Tuning a minibinder against a Spongiibacteraceae thioesterase

The target, a thioesterase from Spongiibacteraceae: MSEVNIEPLFDVLIKPRWADQDSMGHINHVQYFRYLEEARVEWLEQAGFGMGGGAHEFGLIMAAVGLNFRREWHHPGLLRGKAWVMRIGNSSFSLKQSLYSEDGNELVADGESTLVCVNREHRPIPLPESARDHLQAHLLAP

The starting design, a 78-residue minibinder: SLNKKLVAVAVPEEMGDEVLKIFGFSKKARKKLKKMFKKARKAIKAAGLEEEIEDRFLLAEVDEDGNLKKEPELIKIN

The predicted pose of the binder on its target:
Amino acid sequence: MSEVNIEPLFDVLIKPRWADQDSMGHINHVQYFRYLEEARVEWLEQAGFGMGGGAHEFGLIMAAVGLNFRREWHHPGLLRGKAWVMRIGNSSFSLKQSLYSEDGNELVADGESTLVCVNREHRPIPLPESARDHLQAHLLAP
Amino acid sequence: SLNKKLVAVAVPEEMGDEVLKIFGFSKKARKKLKKMFKKARKAIKAAGLEEEIEDRFLLAEVDEDGNLKKEPELIKIN
Repeated sequence: MSEVNIEPLFDVLIKPRWADQDSMGHINHVQYFRYLEEARVEWLEQAGFGMGGGAHEFGLIMAAVGLNFRREWHHPGLLRGKAWVMRIGNSSFSLKQSLYSEDGNELVADGESTLVCVNREHRPIPLPESARDHLQAHLLAP
Repeated sequence: SLNKKLVAVAVPEEMGDEVLKIFGFSKKARKKLKKMFKKARKAIKAAGLEEEIEDRFLLAEVDEDGNLKKEPELIKIN
């Protein structure tokens, strides 16, 4: 049976800092949210969405991020972050995000992020057409 | 054990229930989270720290049924 390769939205190496560990030598779980946020913001800016500030008439807010922790991890072990667009709603979209070992063979943490498009009053508005088109081009295909 | 699930929520009240359902929170958990979020937002506003609210999340550990395993914690991710 041949395996279908699904190209992720991004595939980046993340280097934990020594200071990210607790006194027991394990990376603190809150730090995993930061790792994924940094990768996500970089991708969103490269794709032209911006995370605020600039000349945009709309913004994106991070509504929620959920993570399942599968393995403990330690500095200096690199993590490999991958993401896919899972779902596109009227005013929102979700990314599937995963952290793997450097070689990609061991799942460390996996989760979902939901972002909402808002106006300057922070009220939900429909995704602009250009944003919707870009997200659709990267939508995970079952 | 290792399949611990944490959810960080920074959702305005108007759209919070829909997002919380997506992440599988039980009705009881959603009610508690919305109360805590409302209280946190009010406190931040009273302190004049509105610009910092976007970096604030309620961190919740959830079980398979979407119930809170312990008291949610207000955290800053940044």

The site centers on a target strand running from I61 to F69. On one side lie the target's helical residues H29, V30, F33, R34 and E37; on the other are its strand residues E112, T114 and V116, with a loop at H122 to P124 nearby.

The binder's first strand pairs with the central strand through backbone hydrogen bonds: K4 with target F69, L6 with target L67, A8 with target V65 and A10 with target A63. The binder's first helix adds side-chain contacts from M15, V19 and F23.

All structures and binding outcomes here are computed by a model, not measured. Each step modifies the parent, the best design so far. Residues below belong to the binder unless marked as the target's.

1. V7→H lowers predicted affinity. Histidine lies against target G66 as valine does, but L2 loses target R70 and M15 loses target V116. The bulkier ring may disturb how the binder sits.

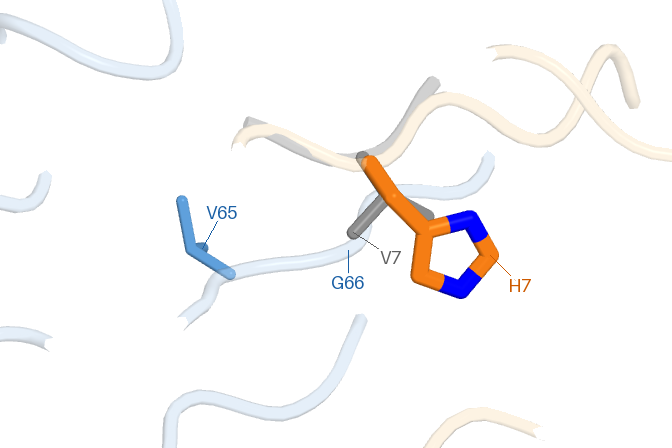
V7→H beside target V65 and G66, with the old side chain gray, the new one orange and target residues blue. These views use one predicted model apiece and draw its polar contacts as dashes; some don't hold up in repeat predictions, and the text doesn't count them.

2. L2→W with A10→I is predicted to be deleterious. Tryptophan only grazes target R70, where leucine rests, while I10 keeps the backbone bond to target A63 and adds packing there. Neither change can be blamed alone.

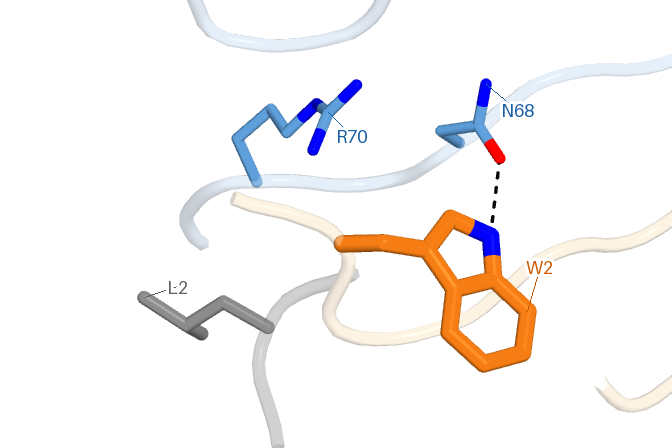
L2→W near target N68 and R70, with the old binder overlaid on the new pose.

3. F23→L ranks lower. Phenylalanine spans target A64, V65, G66, E112 and T114, whereas leucine retains only target A64. The shorter, branched side chain probably cannot reach across this patch.

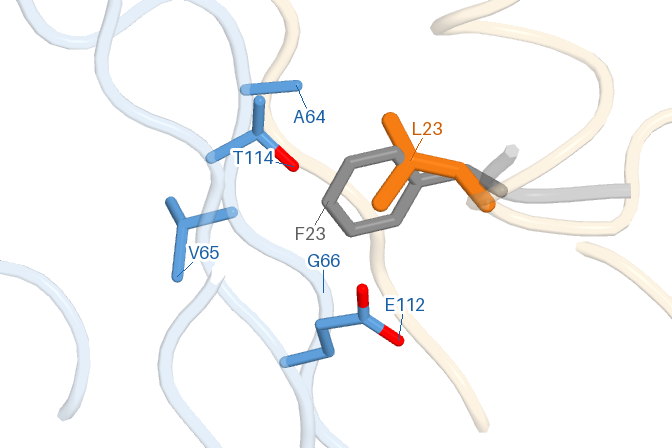
F23→L with target A64, V65, G66, E112 and T114.

4. F23→M raises predicted affinity, and this design becomes the parent. Methionine keeps target A64, V65 and E112, giving up G66 and T114. Meanwhile V19 picks up target T114, and K5 meets target N68 and forms a salt bridge with target E112. A long, flexible chain may supply the reach leucine lacks while letting neighbors settle better than a rigid ring does.

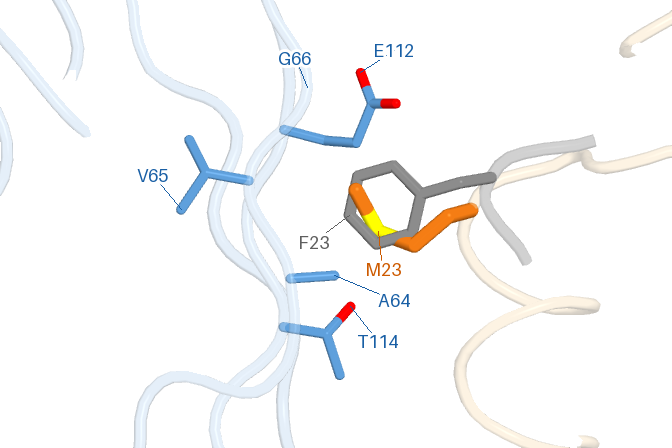
F23→M with target A64, V65, G66, E112 and T114.

5. K4→L with V11→L gives a large predicted gain, and both are carried forward. The strand pairing, or register, slides by two residues. L4 bonds to the backbone of target L67 and nestles against target F33 and F69, L2 inherits K4's bond to target F69, and N3 hydrogen-bonds to target N68. L11 brushes target A63 and V116, where valine has no lasting contact. Leucine plausibly suits the aromatic patch better than charged lysine, though neither change is isolated.

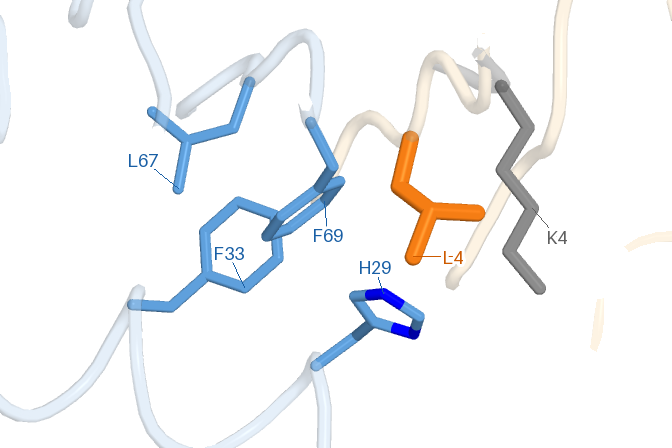
K4→L among target H29, F33, L67 and F69, with the old binder overlaid on the new pose.

6. With L6→E and I77→R, predicted affinity falls sharply. E6 keeps the backbone bond to target V65 but puts a charge against target F33. R77 turns a faint contact with target E37 into a salt bridge, and M23 loses target E112. Either change could be responsible.

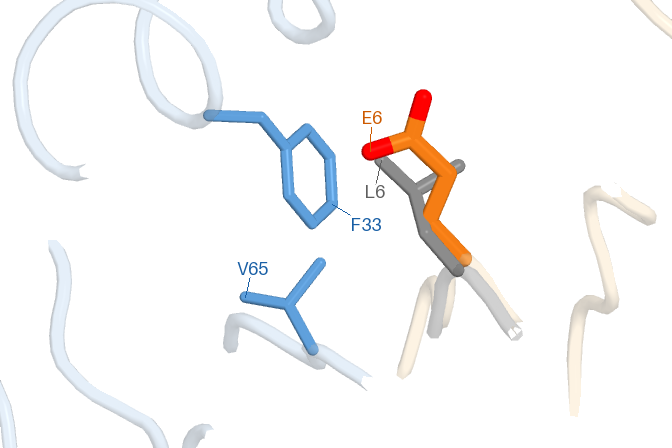
L6→E beside target F33 and V65.

7. L6→E alone is a large predicted loss. The strand slips back toward its starting register: E6 leaves target F33 and V65 for L67 and F69, and L2 and N3 lose their hydrogen bonds. Burying a carboxylate against an aromatic ring is likely costly, which could account for step 6 too.

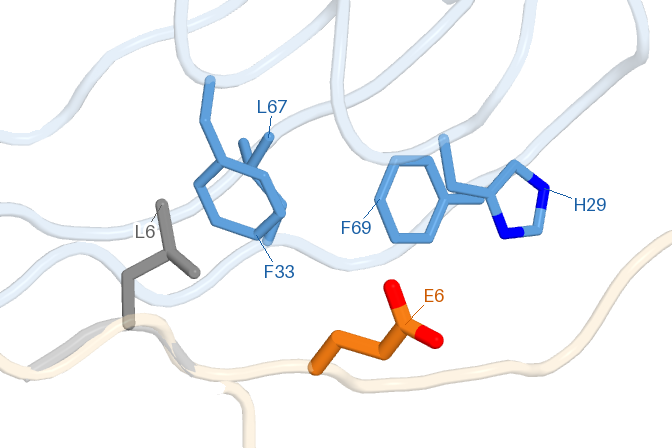
L6→E among target H29, F33, L67 and F69, with the old binder overlaid on the new pose.

8. A8→Y is computed to be unfavorable. Tyrosine keeps alanine's hold on target A63 and adds target M62, and E14 forms a salt bridge with target R123. However, V7 loses target A64 and E54 loses its hydrogen bond to target H122, suggesting that the ring displaces its neighbors.

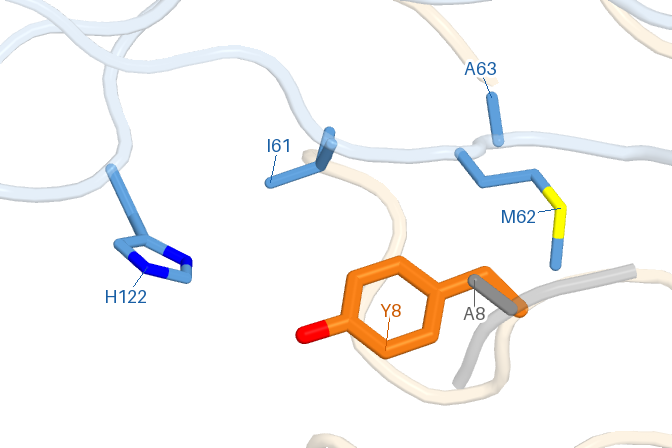
A8→Y with target I61, M62, A63 and H122.

9. A10→I with V19→F ranks far lower. Position 10 trades a slight touch on target I61 for contact with target H122. F19 adds target A64 to valine's partners, target A63 and T114, while M23 loses target E112. Crowding beneath the helix is one possible cause.

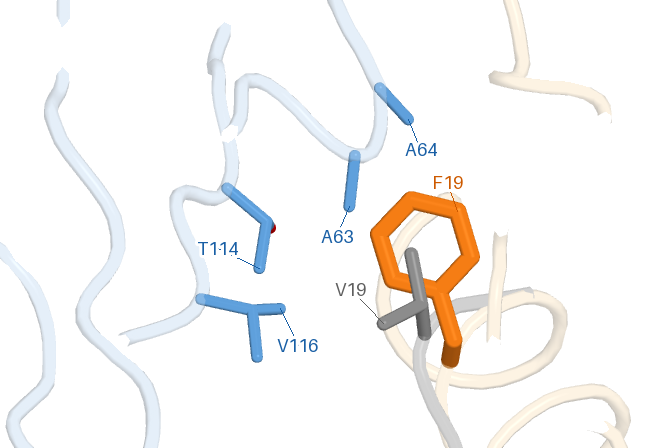
V19→F with target A63, A64, T114 and V116.

10. L6→E with L11→I is predicted to be strongly deleterious. The pose shifts, E6 again moves from target F33 to F69, and N3 loses its bond to target N68. I11 lacks even leucine's light contacts. Given step 7, the glutamate is probably sufficient explanation.

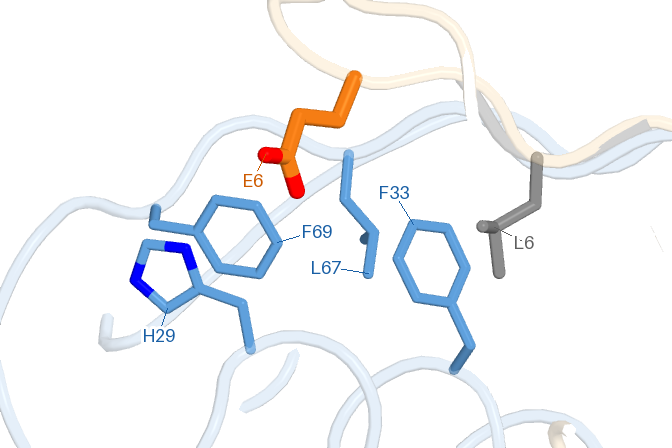
L6→E near target H29, F33, L67 and F69, with the old binder overlaid on the new pose.

11. Predicted affinity drops steeply with A8→F and P12→I. F8 leaves target A63 for V30, F33 and V65 as the strand returns to its earlier register, costing the L2 and N3 hydrogen bonds. I12 keeps target I61 but swaps target P124 for H122. The ring may pull the strand toward the aromatic patch, or losing proline may loosen the loop.

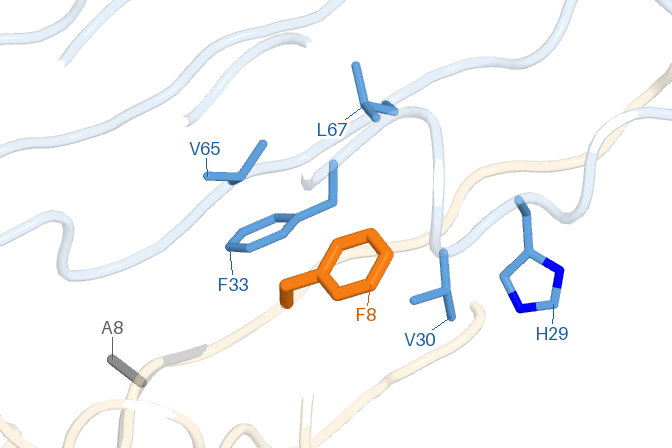
A8→F with target H29, V30, F33, V65 and L67, with the old binder overlaid on the new pose.

12. F57→R with I77→Y produces a large predicted loss. R57 gives up phenylalanine's contact with target M62 for a salt bridge to target E37. Y77, replacing a loosely engaged isoleucine, leans on target R34 and hydrogen-bonds to target E37. These polar additions apparently fail to offset the lost packing and the L2 and N3 hydrogen bonds, which also disappear.

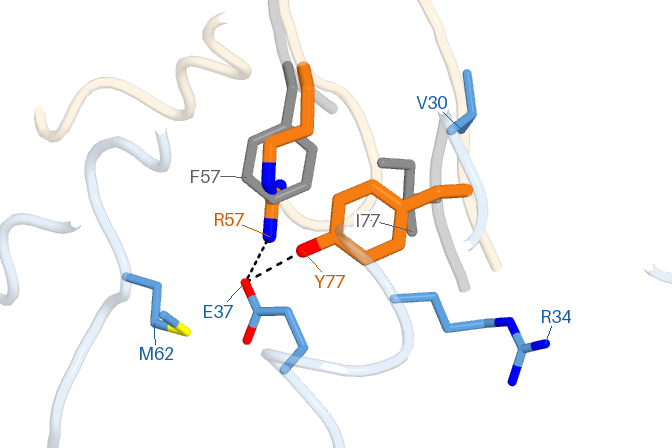
F57→R and I77→Y with target V30, R34, E37 and M62.

13. I77→R alone is predicted to be neutral, so the parent stays. Glancing contacts with target V30 and E37 give way to a salt bridge with the latter, and E14 pairs with target R123. Surface ion pairs may only just repay the cost of shedding water.

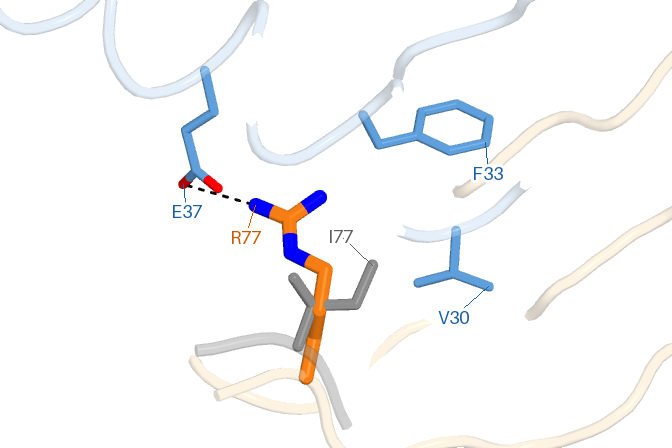
I77→R beside target V30, F33 and E37.

14. L6→M with P12→D ranks lower. M6 still touches target F33, but its backbone bond moves from target V65 to L67, and the L2 and N3 bonds break. D12 hydrogen-bonds to target H122 in place of proline's packing against target I61 and P124. Both the slipped strand and the altered loop may contribute.

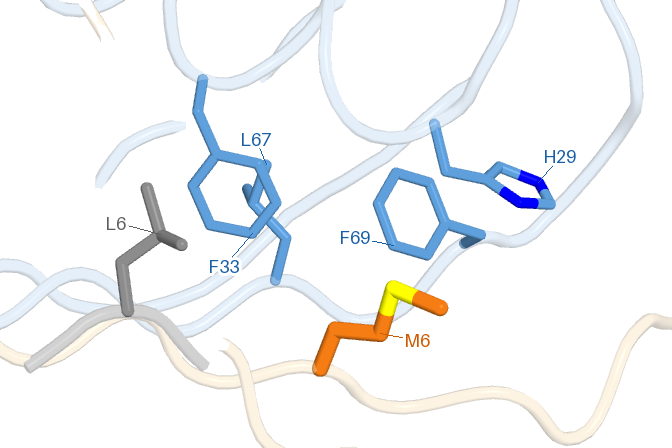
L6→M among target H29, F33, L67 and F69, with the old binder overlaid on the new pose.

15. R56→F with K69→I leaves predicted affinity about level, and neither is kept. These positions make no persistent contact with the target before or after, which likely explains the indifference, although L4 gains target H29 and E14 pairs with target R123.

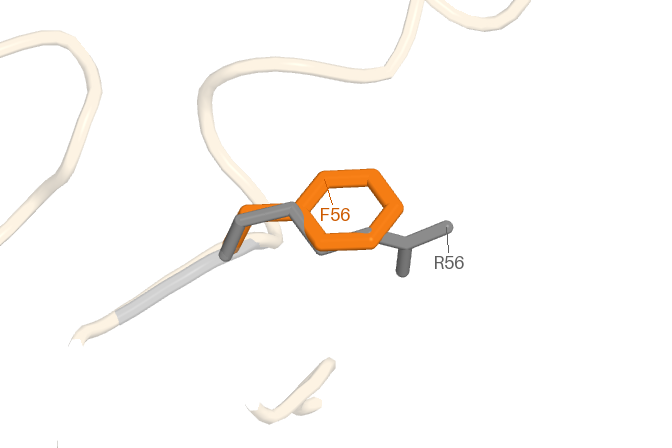
R56→F, with no target residue close enough to draw.

16. L4→F with I75→R is computed to be unfavorable. F4 preserves leucine's contacts with target F33, L67 and F69, but R75 only skims target V30, against which isoleucine sits. I77 gains target R34, while N3 loses packing against target N68. Weaker nonpolar contact at position 75 could be the cost, though the larger ring may share the blame.

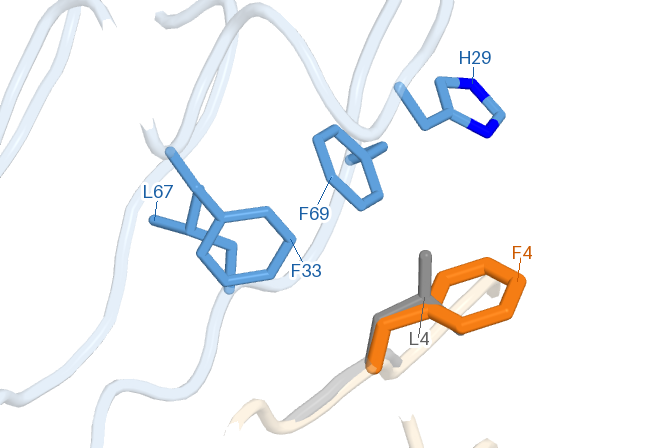
L4→F among target H29, F33, L67 and F69.

17. E14→S with V19→L ranks far lower. Serine retains little of glutamate's contact with target P124. L19 adds target A64, which V7 loses, and I22 parts from target R87. As in step 9, a larger residue at 19 may crowd the interface, but neither step isolates it.

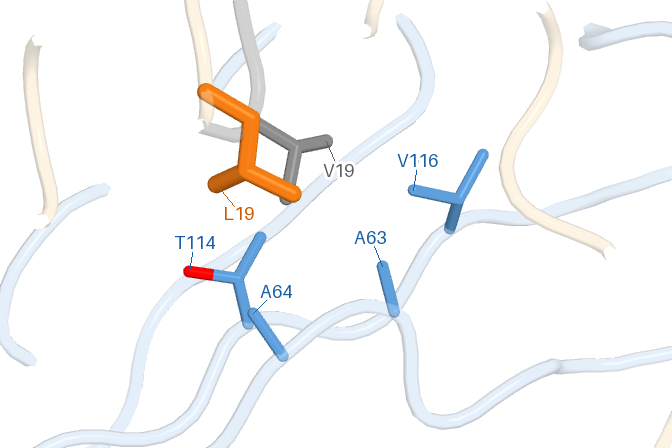
V19→L with target A63, A64, T114 and V116.

The best design overall comes from step 5. It carries K4→L, V11→L and F23→M, has a confidently modelled interface, and ranks far above the start in predicted affinity.

Its sequence: SLNLKLVAVALPEEMGDEVLKIMGFSKKARKKLKKMFKKARKAIKAAGLEEEIEDRFLLAEVDEDGNLKKEPELIKIN

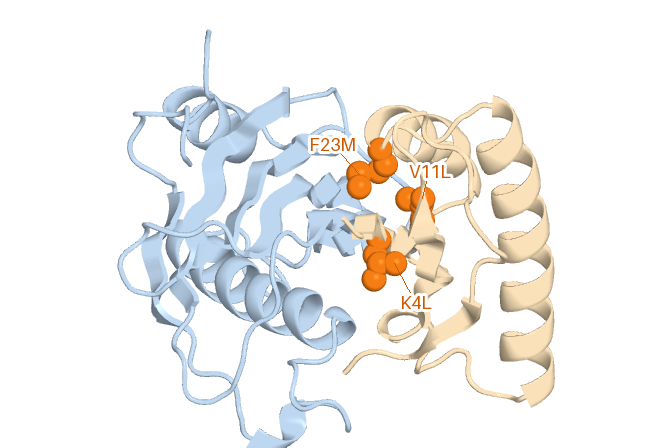
The final complex, with the target pale blue, the binder pale orange and side chains that differ from the start as orange spheres.

For this target, the predictions favor a paired strand with binder positions 2, 4, 6 and 8 bonded to target F69, L67, V65 and A63, respectively, and N3 bonded to target N68. Leucines at 4 and 6 cover the aromatic patch around target F33, and small alanine appears to suit position 8. On the helix, methionine at 23 is preferred to phenylalanine or leucine. Paired changes suggest, less firmly, keeping proline at 12, compact valine at 19, and the nonpolar F57 and I75 against target M62 and V30.

The predictions argue against glutamate at 6, aromatic rings at 8, and changes that slide the strand back and release L2 and N3 from their bonds. Extra salt bridges to target E37 or R123 bring no evident predicted benefit, so strand register and well-fitted nonpolar side chains come first.